Reading a nanobody's interface with HapK

The target is HapK, a REDY-like protein from Actinomycetes. The sequence used here may be just one domain of it.

Target sequence: MAHRVFFLNKLREGVDPAAYEQWVRQTDYPMARGFPSIERYEVTKLDATLEGGPPAYHYLEVLEITSIDEYRETLATPEFRQLLDEWSQFVASTESIHGGIIE

The binder is a nanobody, numbered sequentially along its chain rather than by an antibody scheme.

Starting sequence: QVQLVESGGGLVQPGRSLRLSCAASGYTFVLPDPAWYRQAPGKQRELVASINSAGLTDYADSVKGRFTISRDNGKNTVYLQMNSLKPEDTAVYYCNVQYLGYWGQGTQVTVSS

A model of the two together, with the target as the first chain:
Amino acid sequence: MAHRVFFLNKLREGVDPAAYEQWVRQTDYPMARGFPSIERYEVTKLDATLEGGPPAYHYLEVLEITSIDEYRETLATPEFRQLLDEWSQFVASTESIHGGIIE
Amino acid sequence: QVQLVESGGGLVQPGRSLRLSCAASGYTFVLPDPAWYRQAPGKQRELVASINSAGLTDYADSVKGRFTISRDNGKNTVYLQMNSLKPEDTAVYYCNVQYLGYWGQGTQVTVSS
Repeated sequence: MAHRVFFLNKLREGVDPAAYEQWVRQTDYPMARGFPSIERYEVTKLDATLEGGPPAYHYLEVLEITSIDEYRETLATPEFRQLLDEWSQFVASTESIHGGIIE
Repeated sequence: QVQLVESGGGLVQPGRSLRLSCAASGYTFVLPDPAWYRQAPGKQRELVASINSAGLTDYADSVKGRFTISRDNGKNTVYLQMNSLKPEDTAVYYCNVQYLGYWGQGTQVTVSS
């Protein structure tokens, strides 16, 4: 069954968004997309509300995963922990939620 | 798999201090990004403080200068030192590991004269 995880992220004060985005392309995407439980992984820069105001979050991560149980096993691996340590140098806080796709 | 147990809550008078502890068990690595959240009755849970593996901290504006988050990696424990407590700090305090989504059961802090 197709399942998704969403993260709404705020970057740390003083972090250069271009540096984060380069890390996403060069490190985050290759590593995250290499885990068997992660079938798809995309990061979107949030530009504005539809009314043109500033967004409450800077980036949205969307993952398609094989299952929540398999994903949680991935989170426990040393390889993922290394990726998470790098991510936390850029991201100050996140809010997350997951659910099944309505097909 | 991972269990987070909070302790150190209680009933205290305004202006007093409490120190909360969160011990992680069933986890073989240093906690990546522990955080404290709180939830008052009828309100949404809010971030209070966080600390990452490099020691970078964030605080809610309402607690800056009064609360301090710290960690002891050797004990896999995170602390919240709460000074100059106000009635508005009354809430259930939860520890959490950010991104991984593990939550403790919470500890009650009540600030009342």

The site on HapK spans a helical stretch from Tyr71 to Gln89, strand residues including Phe7, Glu61 and Ala92 to Glu95, and a loop bearing Arg12 and Glu13. All structures and binding outcomes here are computed, not measured. Each variant is built from and compared with the reference, the best design so far, which at first is the starting sequence.

Can a variant changing proline 32 to histidine and leucine 56 to asparagine out-bind the reference? Prediction: no, it falls short. Pro32 in CDR1 rests against the target's Arg81 and Leu84, and Leu56 in CDR2 against its Arg12. With both made polar, no reliable complex emerges. Lost nonpolar contact may be responsible, but neither substitution can be singled out.

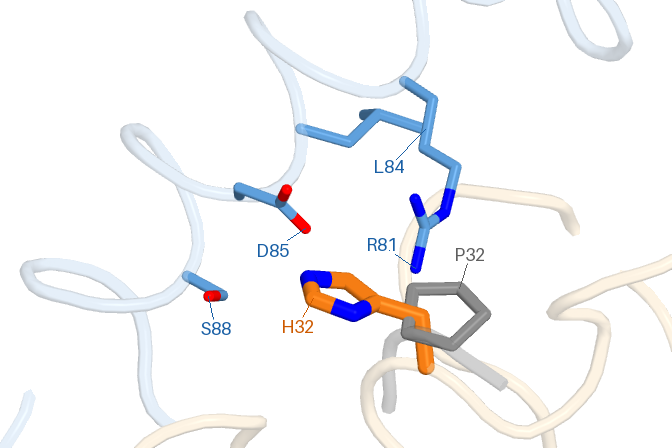
Proline 32 to histidine near the target's Arg81 and Leu84, with the old side chain gray, the new one orange and target residues blue. The close-ups each come from a single predicted structure, whose polar contacts are dashed; the text counts only contacts that most of the models share.

Would changing asparagine 52 to arginine leave binding unaffected? Prediction: no, binding would drop. Asn52 in CDR2 hydrogen bonds to the backbone of the target's Ser88, and the variant cannot be placed with confidence. Arginine may be too long for such a close contact.

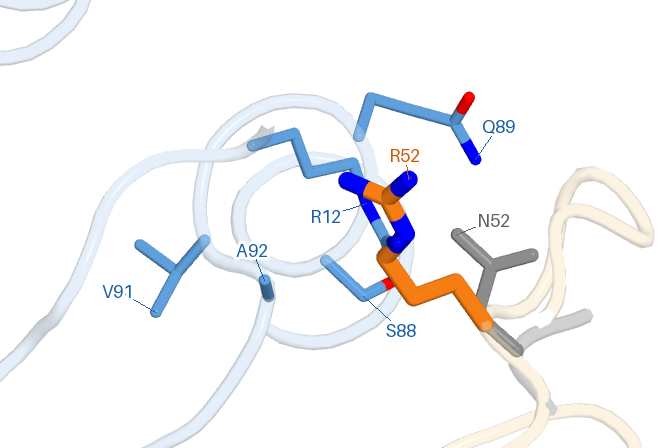
Asparagine 52 to arginine, laid onto the reference pose near the target's Ser88 and Gln89.

After changing serine 50 to leucine, does the binder attach better than before? Prediction: no, it attaches less well. Ser50 in CDR2 only grazes the target's Ala92, and with leucine the binding position becomes uncertain. A light contact need not mean there is room for a larger side chain.

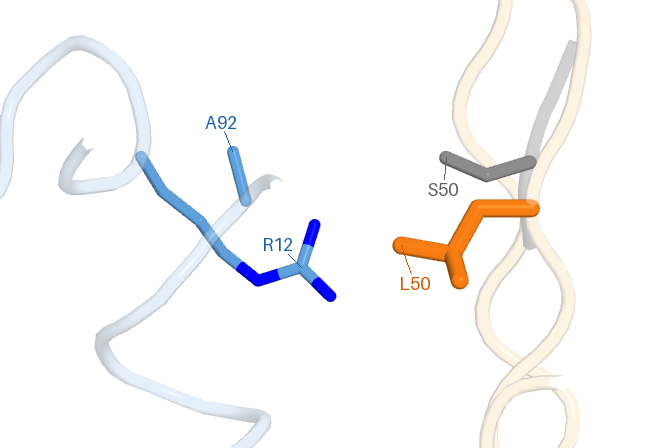
Serine 50 to leucine near the target's Arg12 and Ala92.

Does the tyrosine 99 to arginine variant bind better or worse than the reference? Prediction: better, and it becomes the reference. Tyr99 in CDR3 lies among the target's Phe7, Leu75, Phe80, Leu84 and Trp87 and hydrogen bonds to its Glu61. Arginine keeps contact with Phe7, Leu84 and Trp87 and forms a salt bridge with Glu61. The binder's Asp33 also gains contact with the target's Ser88, and its Leu100 with Phe80. Arginine probably suits this pocket because its carbon chain lines the greasy walls while its charged tip meets the acid.

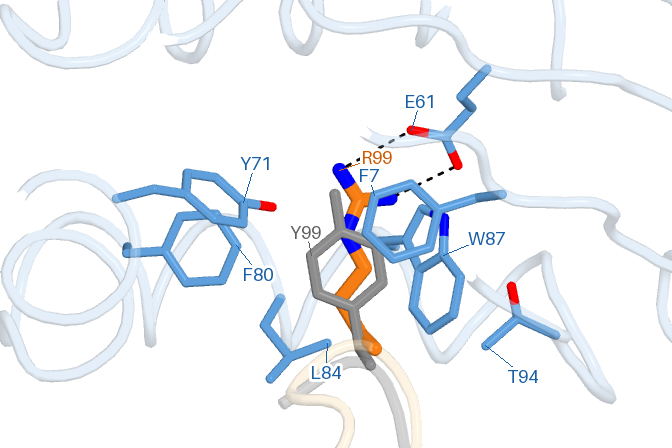
Tyrosine 99 to arginine among the target's Phe7, Glu61, Leu84 and Trp87.

Up, down or flat: where does binding go after changing leucine 31 to tryptophan and glutamine 98 to serine? Prediction: sharply down. Leu31 in CDR1 just brushes the target's Arg81, while Gln98 in CDR3 hydrogen bonds to the backbone of its Ala92 and Thr94. The variant has no dependable pose. Either tryptophan's bulk or serine's short reach could be the cause.

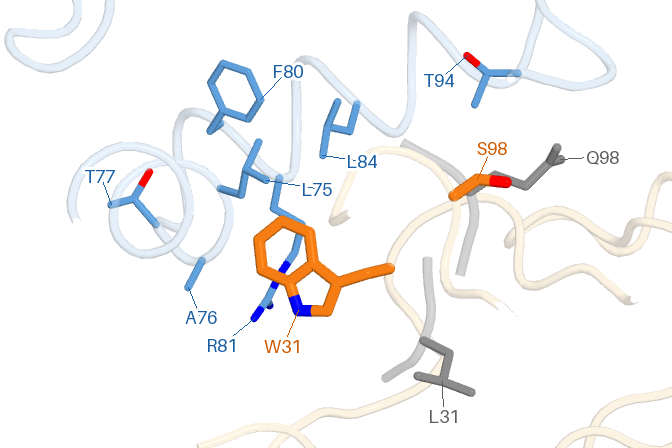
Leucine 31 to tryptophan and glutamine 98 to serine, with the target's Arg81, Leu84 and Thr94.

Can the glutamine 98 to leucine variant beat the reference? Prediction: no, it falls far short, again without a credible complex. Leucine is close to glutamine in size, but its side chain cannot hydrogen bond. This suggests that the target's strand at Ala92 and Thr94 needs a polar partner.

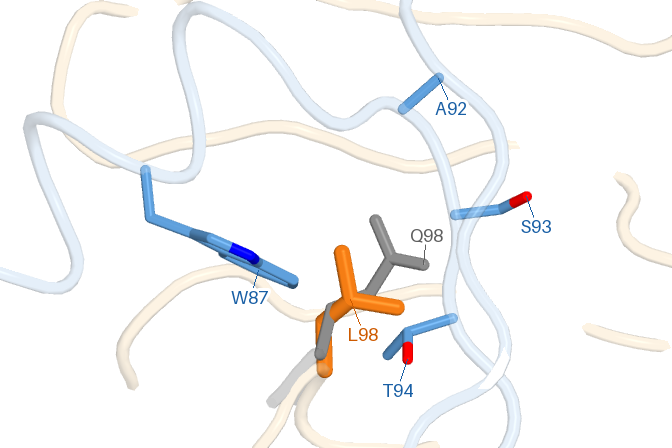
Glutamine 98 to leucine beside the target's Ala92, Ser93 and Thr94.

Is binding unaffected by changing phenylalanine 29 to tyrosine and serine 53 to lysine? Prediction: no, it rises, and both substitutions enter the reference. Position 29 in CDR1 moves from the target's Thr77 and Pro78 to its Arg81. In CDR2, Ser53's hydrogen bond to the target's Asp85 becomes a salt bridge from lysine.

The interface shifts elsewhere too. The binder's Asp33 pairs with the target's Arg12, Leu56 meets Gln89, and Asp58 bonds to the Glu13 backbone. Meanwhile the binder's Val30 and Pro32 release Arg81, and Leu100 leaves Phe80. The new charge pairs plausibly help, but the credit cannot be divided between the substitutions.

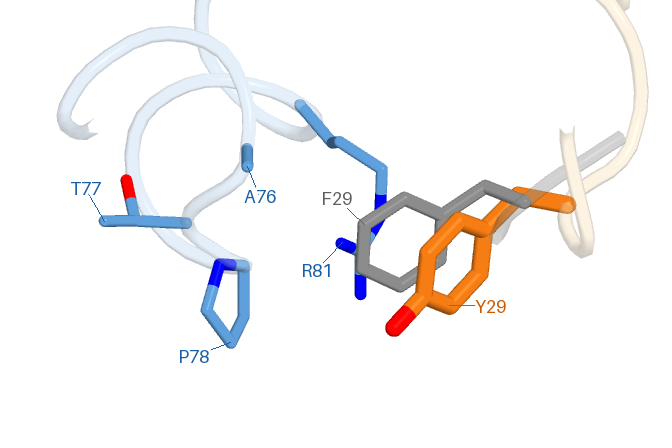
Phenylalanine 29 to tyrosine near the target's Thr77, Pro78 and Arg81.

Does changing leucine 100 to isoleucine make the binder attach better? Prediction: no, it attaches less well. Leu100 in CDR3 touches the target's Leu75 and Leu84, whereas isoleucine keeps only Leu75. The binder's Asp58 also loses its bond to the target's Glu13 backbone. Branching nearer the main chain seems to fit this nonpolar patch less well.

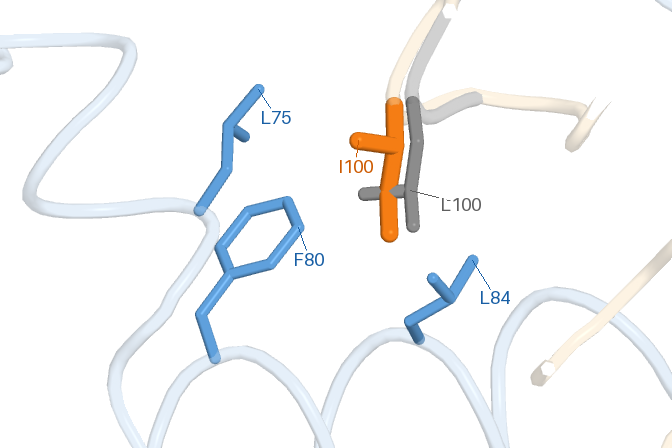
Leucine 100 to isoleucine beside the target's Leu75, Phe80 and Leu84.

Is the arginine 99 to tryptophan variant a better or worse binder than the reference? Prediction: much worse, with no trustworthy pose. Arg99 now contacts the target's Phe7, Phe80, Leu84 and Trp87 and pairs with its Glu61. Tryptophan might seem at home among aromatic rings, but it cannot form the salt bridge and may be too wide.

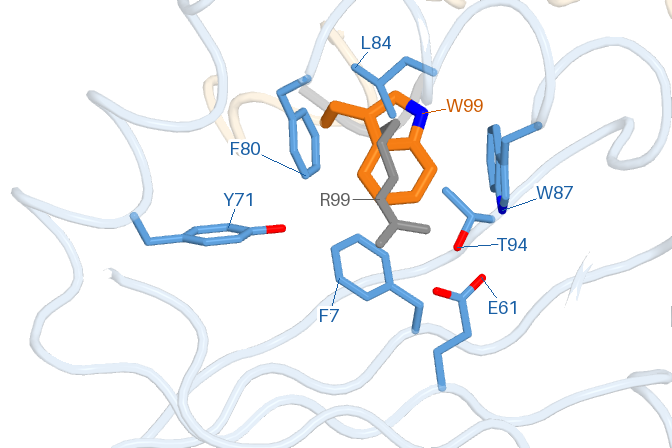
Arginine 99 to tryptophan among the target's Phe7, Glu61, Phe80 and Trp87.

Is binding up, down or flat after changing arginine 99 to lysine and leucine 100 to tyrosine? Prediction: far down, and the complex is left unresolved. Lysine retains a positive charge for the target's Glu61, while tyrosine brings a large ring to its Leu75 and Leu84. The ring is the likelier culprit, though this pair alone cannot show that.

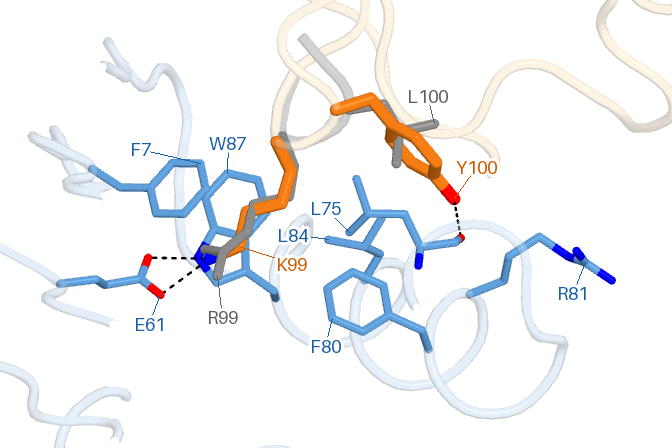
Arginine 99 to lysine and leucine 100 to tyrosine, with the target's Glu61, Leu75 and Leu84.

Can the aspartate 58 to serine variant out-bind the reference? Prediction: yes, it can, and it becomes the new reference. Asp58 in CDR2 forms a salt bridge with the target's Arg12, touches its Ala92 and bonds to its Glu13 backbone. Serine keeps only a hydrogen bond to Arg12, so the contacts do not explain the gain. Removing a negative charge near Glu13 is one possibility.

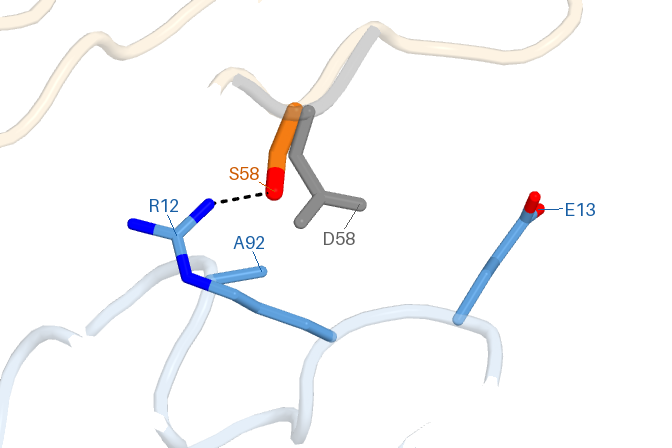
Aspartate 58 to serine near the target's Arg12, Glu13 and Ala92.

Would binding stay the same after changing asparagine 52 to aspartate and serine 58 to tryptophan? Prediction: no, it would drop steeply, leaving no convincing pose. Asn52 nestles against the target's Ser88, bonding to both its backbone and side chain, and Ser58 bonds to its Arg12. Aspartate lacks asparagine's hydrogen bond donor and tryptophan is far bulkier than serine, so either could do the damage.

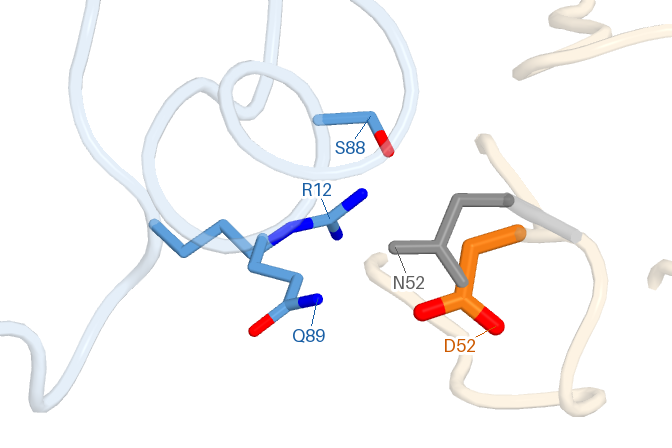
Asparagine 52 to aspartate, laid onto the reference pose near the target's Arg12, Ser88 and Gln89.

With only arginine 99 to lysine, does the binder attach better than before? Prediction: no, about as before, so arginine stays. Lysine reproduces the pocket contacts and the salt bridge to the target's Glu61. The binder's Gln98 additionally touches the target's Trp87, and its Leu100 touches Phe80. Either long, positive side chain appears to serve, which points to Tyr100 as the problem in the earlier pair.

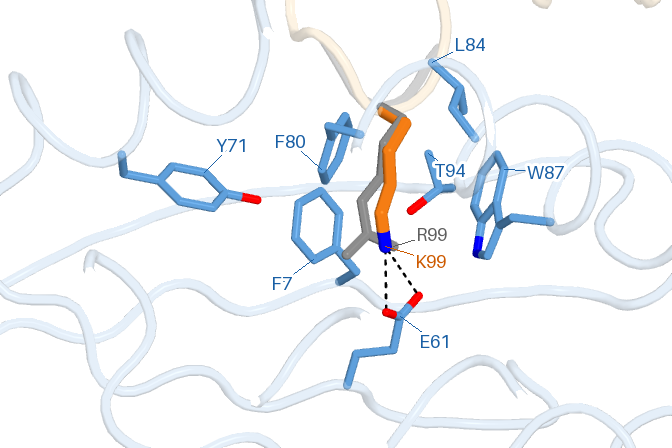
Arginine 99 to lysine among the target's Phe7, Glu61, Phe80 and Trp87.

Does the leucine 100 to phenylalanine variant bind better or worse? Prediction: far worse. The ring still touches the target's Leu75 and Leu84, but the binder's Asp33 loses its salt bridge to the target's Arg12. The extra bulk may nudge the whole nanobody out of position, which would also fit the tyrosine result.

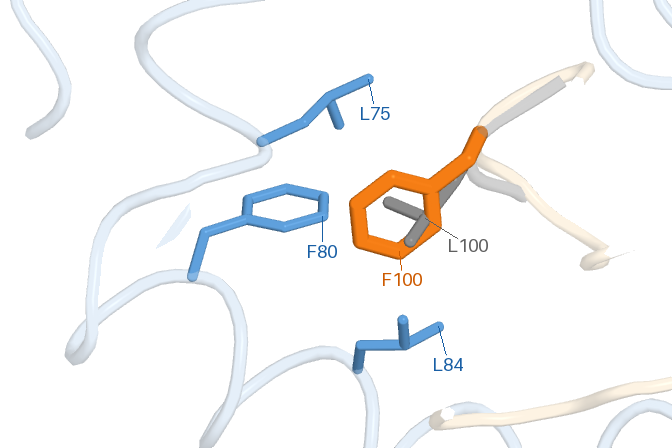
Leucine 100 to phenylalanine beside the target's Leu75, Phe80 and Leu84.

Up, down or flat after changing leucine 56 to histidine? Prediction: down. Leu56 lies against the target's Gln89, and histidine keeps that contact while also reaching its Arg12. The contacts do not account for the drop, though a polar ring may be a poor neighbor for arginine.

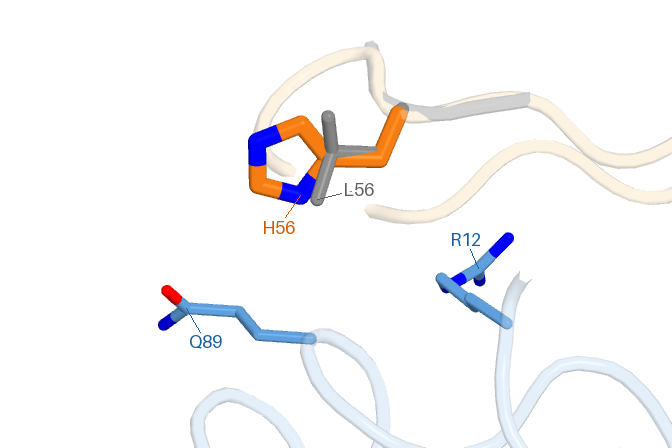
Leucine 56 to histidine with the target's Arg12 and Gln89.

Can the arginine 99 to aspartate variant overtake the reference? Prediction: no, it falls far behind, with no reliable placement. Aspartate would bring a short, negative side chain into a greasy pocket holding the target's Glu61, probably trading both packing and attraction for repulsion.

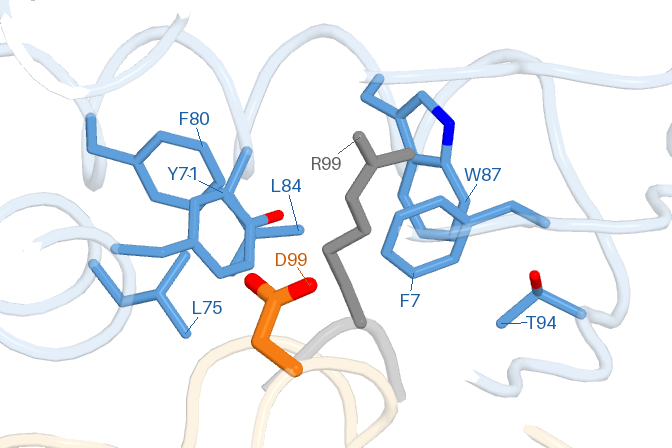
Arginine 99 to aspartate, laid onto the reference pose near the target's Phe7, Phe80, Leu84 and Trp87.

Is it true that changing arginine 99 to isoleucine leaves binding unaffected? Prediction: no, it drops heavily. Isoleucine keeps contact with the target's Phe7, Phe80, Leu84 and Trp87 and adds Thr94, but offers nothing to Glu61. Filling the pocket is apparently not enough when its acid goes unpartnered.

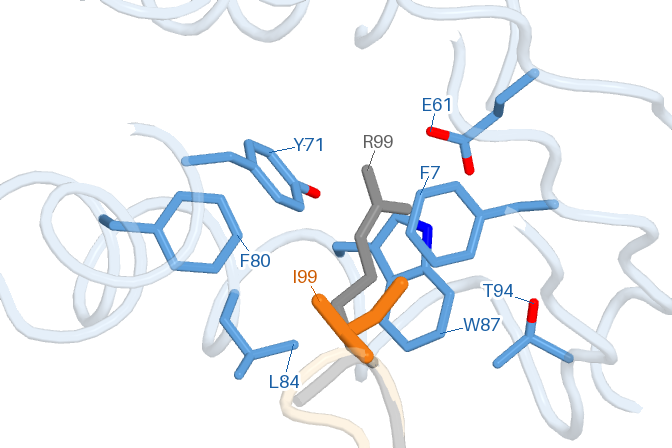
Arginine 99 to isoleucine among the target's Phe7, Glu61, Trp87 and Thr94.

After changing tyrosine 29 to glutamine, does the binder attach better? Prediction: no, it attaches less well. Tyrosine lies against the target's Arg81, while glutamine hydrogen bonds to it instead, and the binder's Asn52 loses its packing against the target's Ser88. A broad ring may hold arginine's flat end better than an amide does.

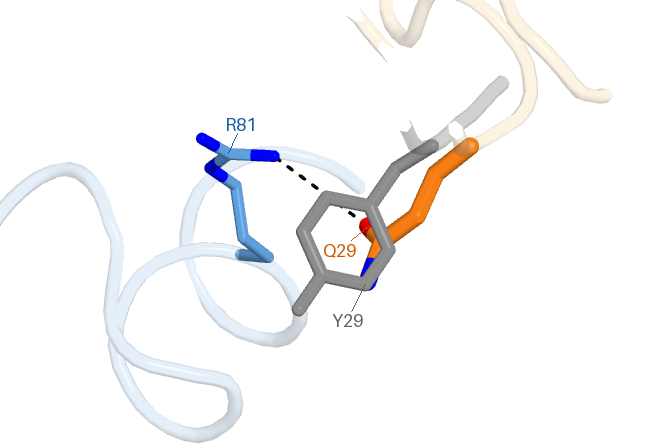
Tyrosine 29 to glutamine beside the target's Arg81.

The best design overall carries phenylalanine 29 to tyrosine, serine 53 to lysine, aspartate 58 to serine and tyrosine 99 to arginine. It is predicted to bind far better than the start, with a confidently modelled interface.

Final sequence: QVQLVESGGGLVQPGRSLRLSCAASGYTYVLPDPAWYRQAPGKQRELVASINKAGLTSYADSVKGRFTISRDNGKNTVYLQMNSLKPEDTAVYYCNVQRLGYWGQGTQVTVSS

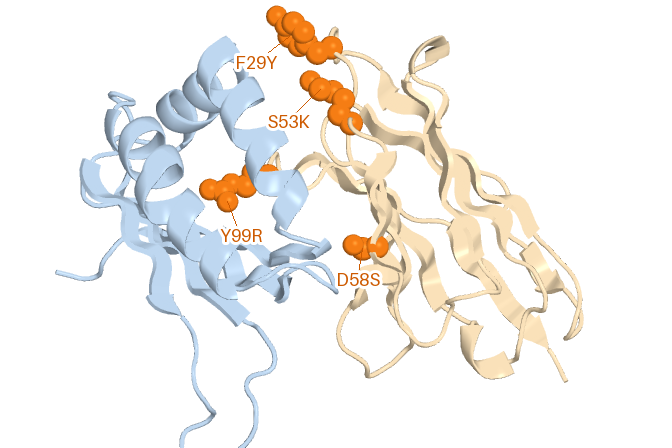
The whole final complex, with the target pale blue, the binder pale orange and side chains that differ from the start as orange spheres.

Above all, the predictions favor a long, positive side chain at binder position 99, arginine or lysine, reaching through the target's nonpolar pocket to Glu61. Tyrosine does less well there, and tryptophan, isoleucine and aspartate do poorly. On either side, they favor glutamine at 98 for the target's strand backbone and leucine at 100 for its Leu75 and Leu84.

Farther out, they favor small polar residues at binder positions 50 and 58, asparagine at 52 for the target's Ser88, and leucine at 56 against its Gln89. Tyrosine at 29 against the target's Arg81 is also favored, with lysine at 53 facing its Asp85, though the lysine is never tested alone. Also untested are the modelled salt bridges from the binder's Asp33, Arg45 and Lys64 to the target's Arg12, Glu95 and Glu13, respectively. The predictions argue against added bulk at 50, 52 or 100, against a nonpolar residue at 98, and against leaving the target's Glu61 without a partner.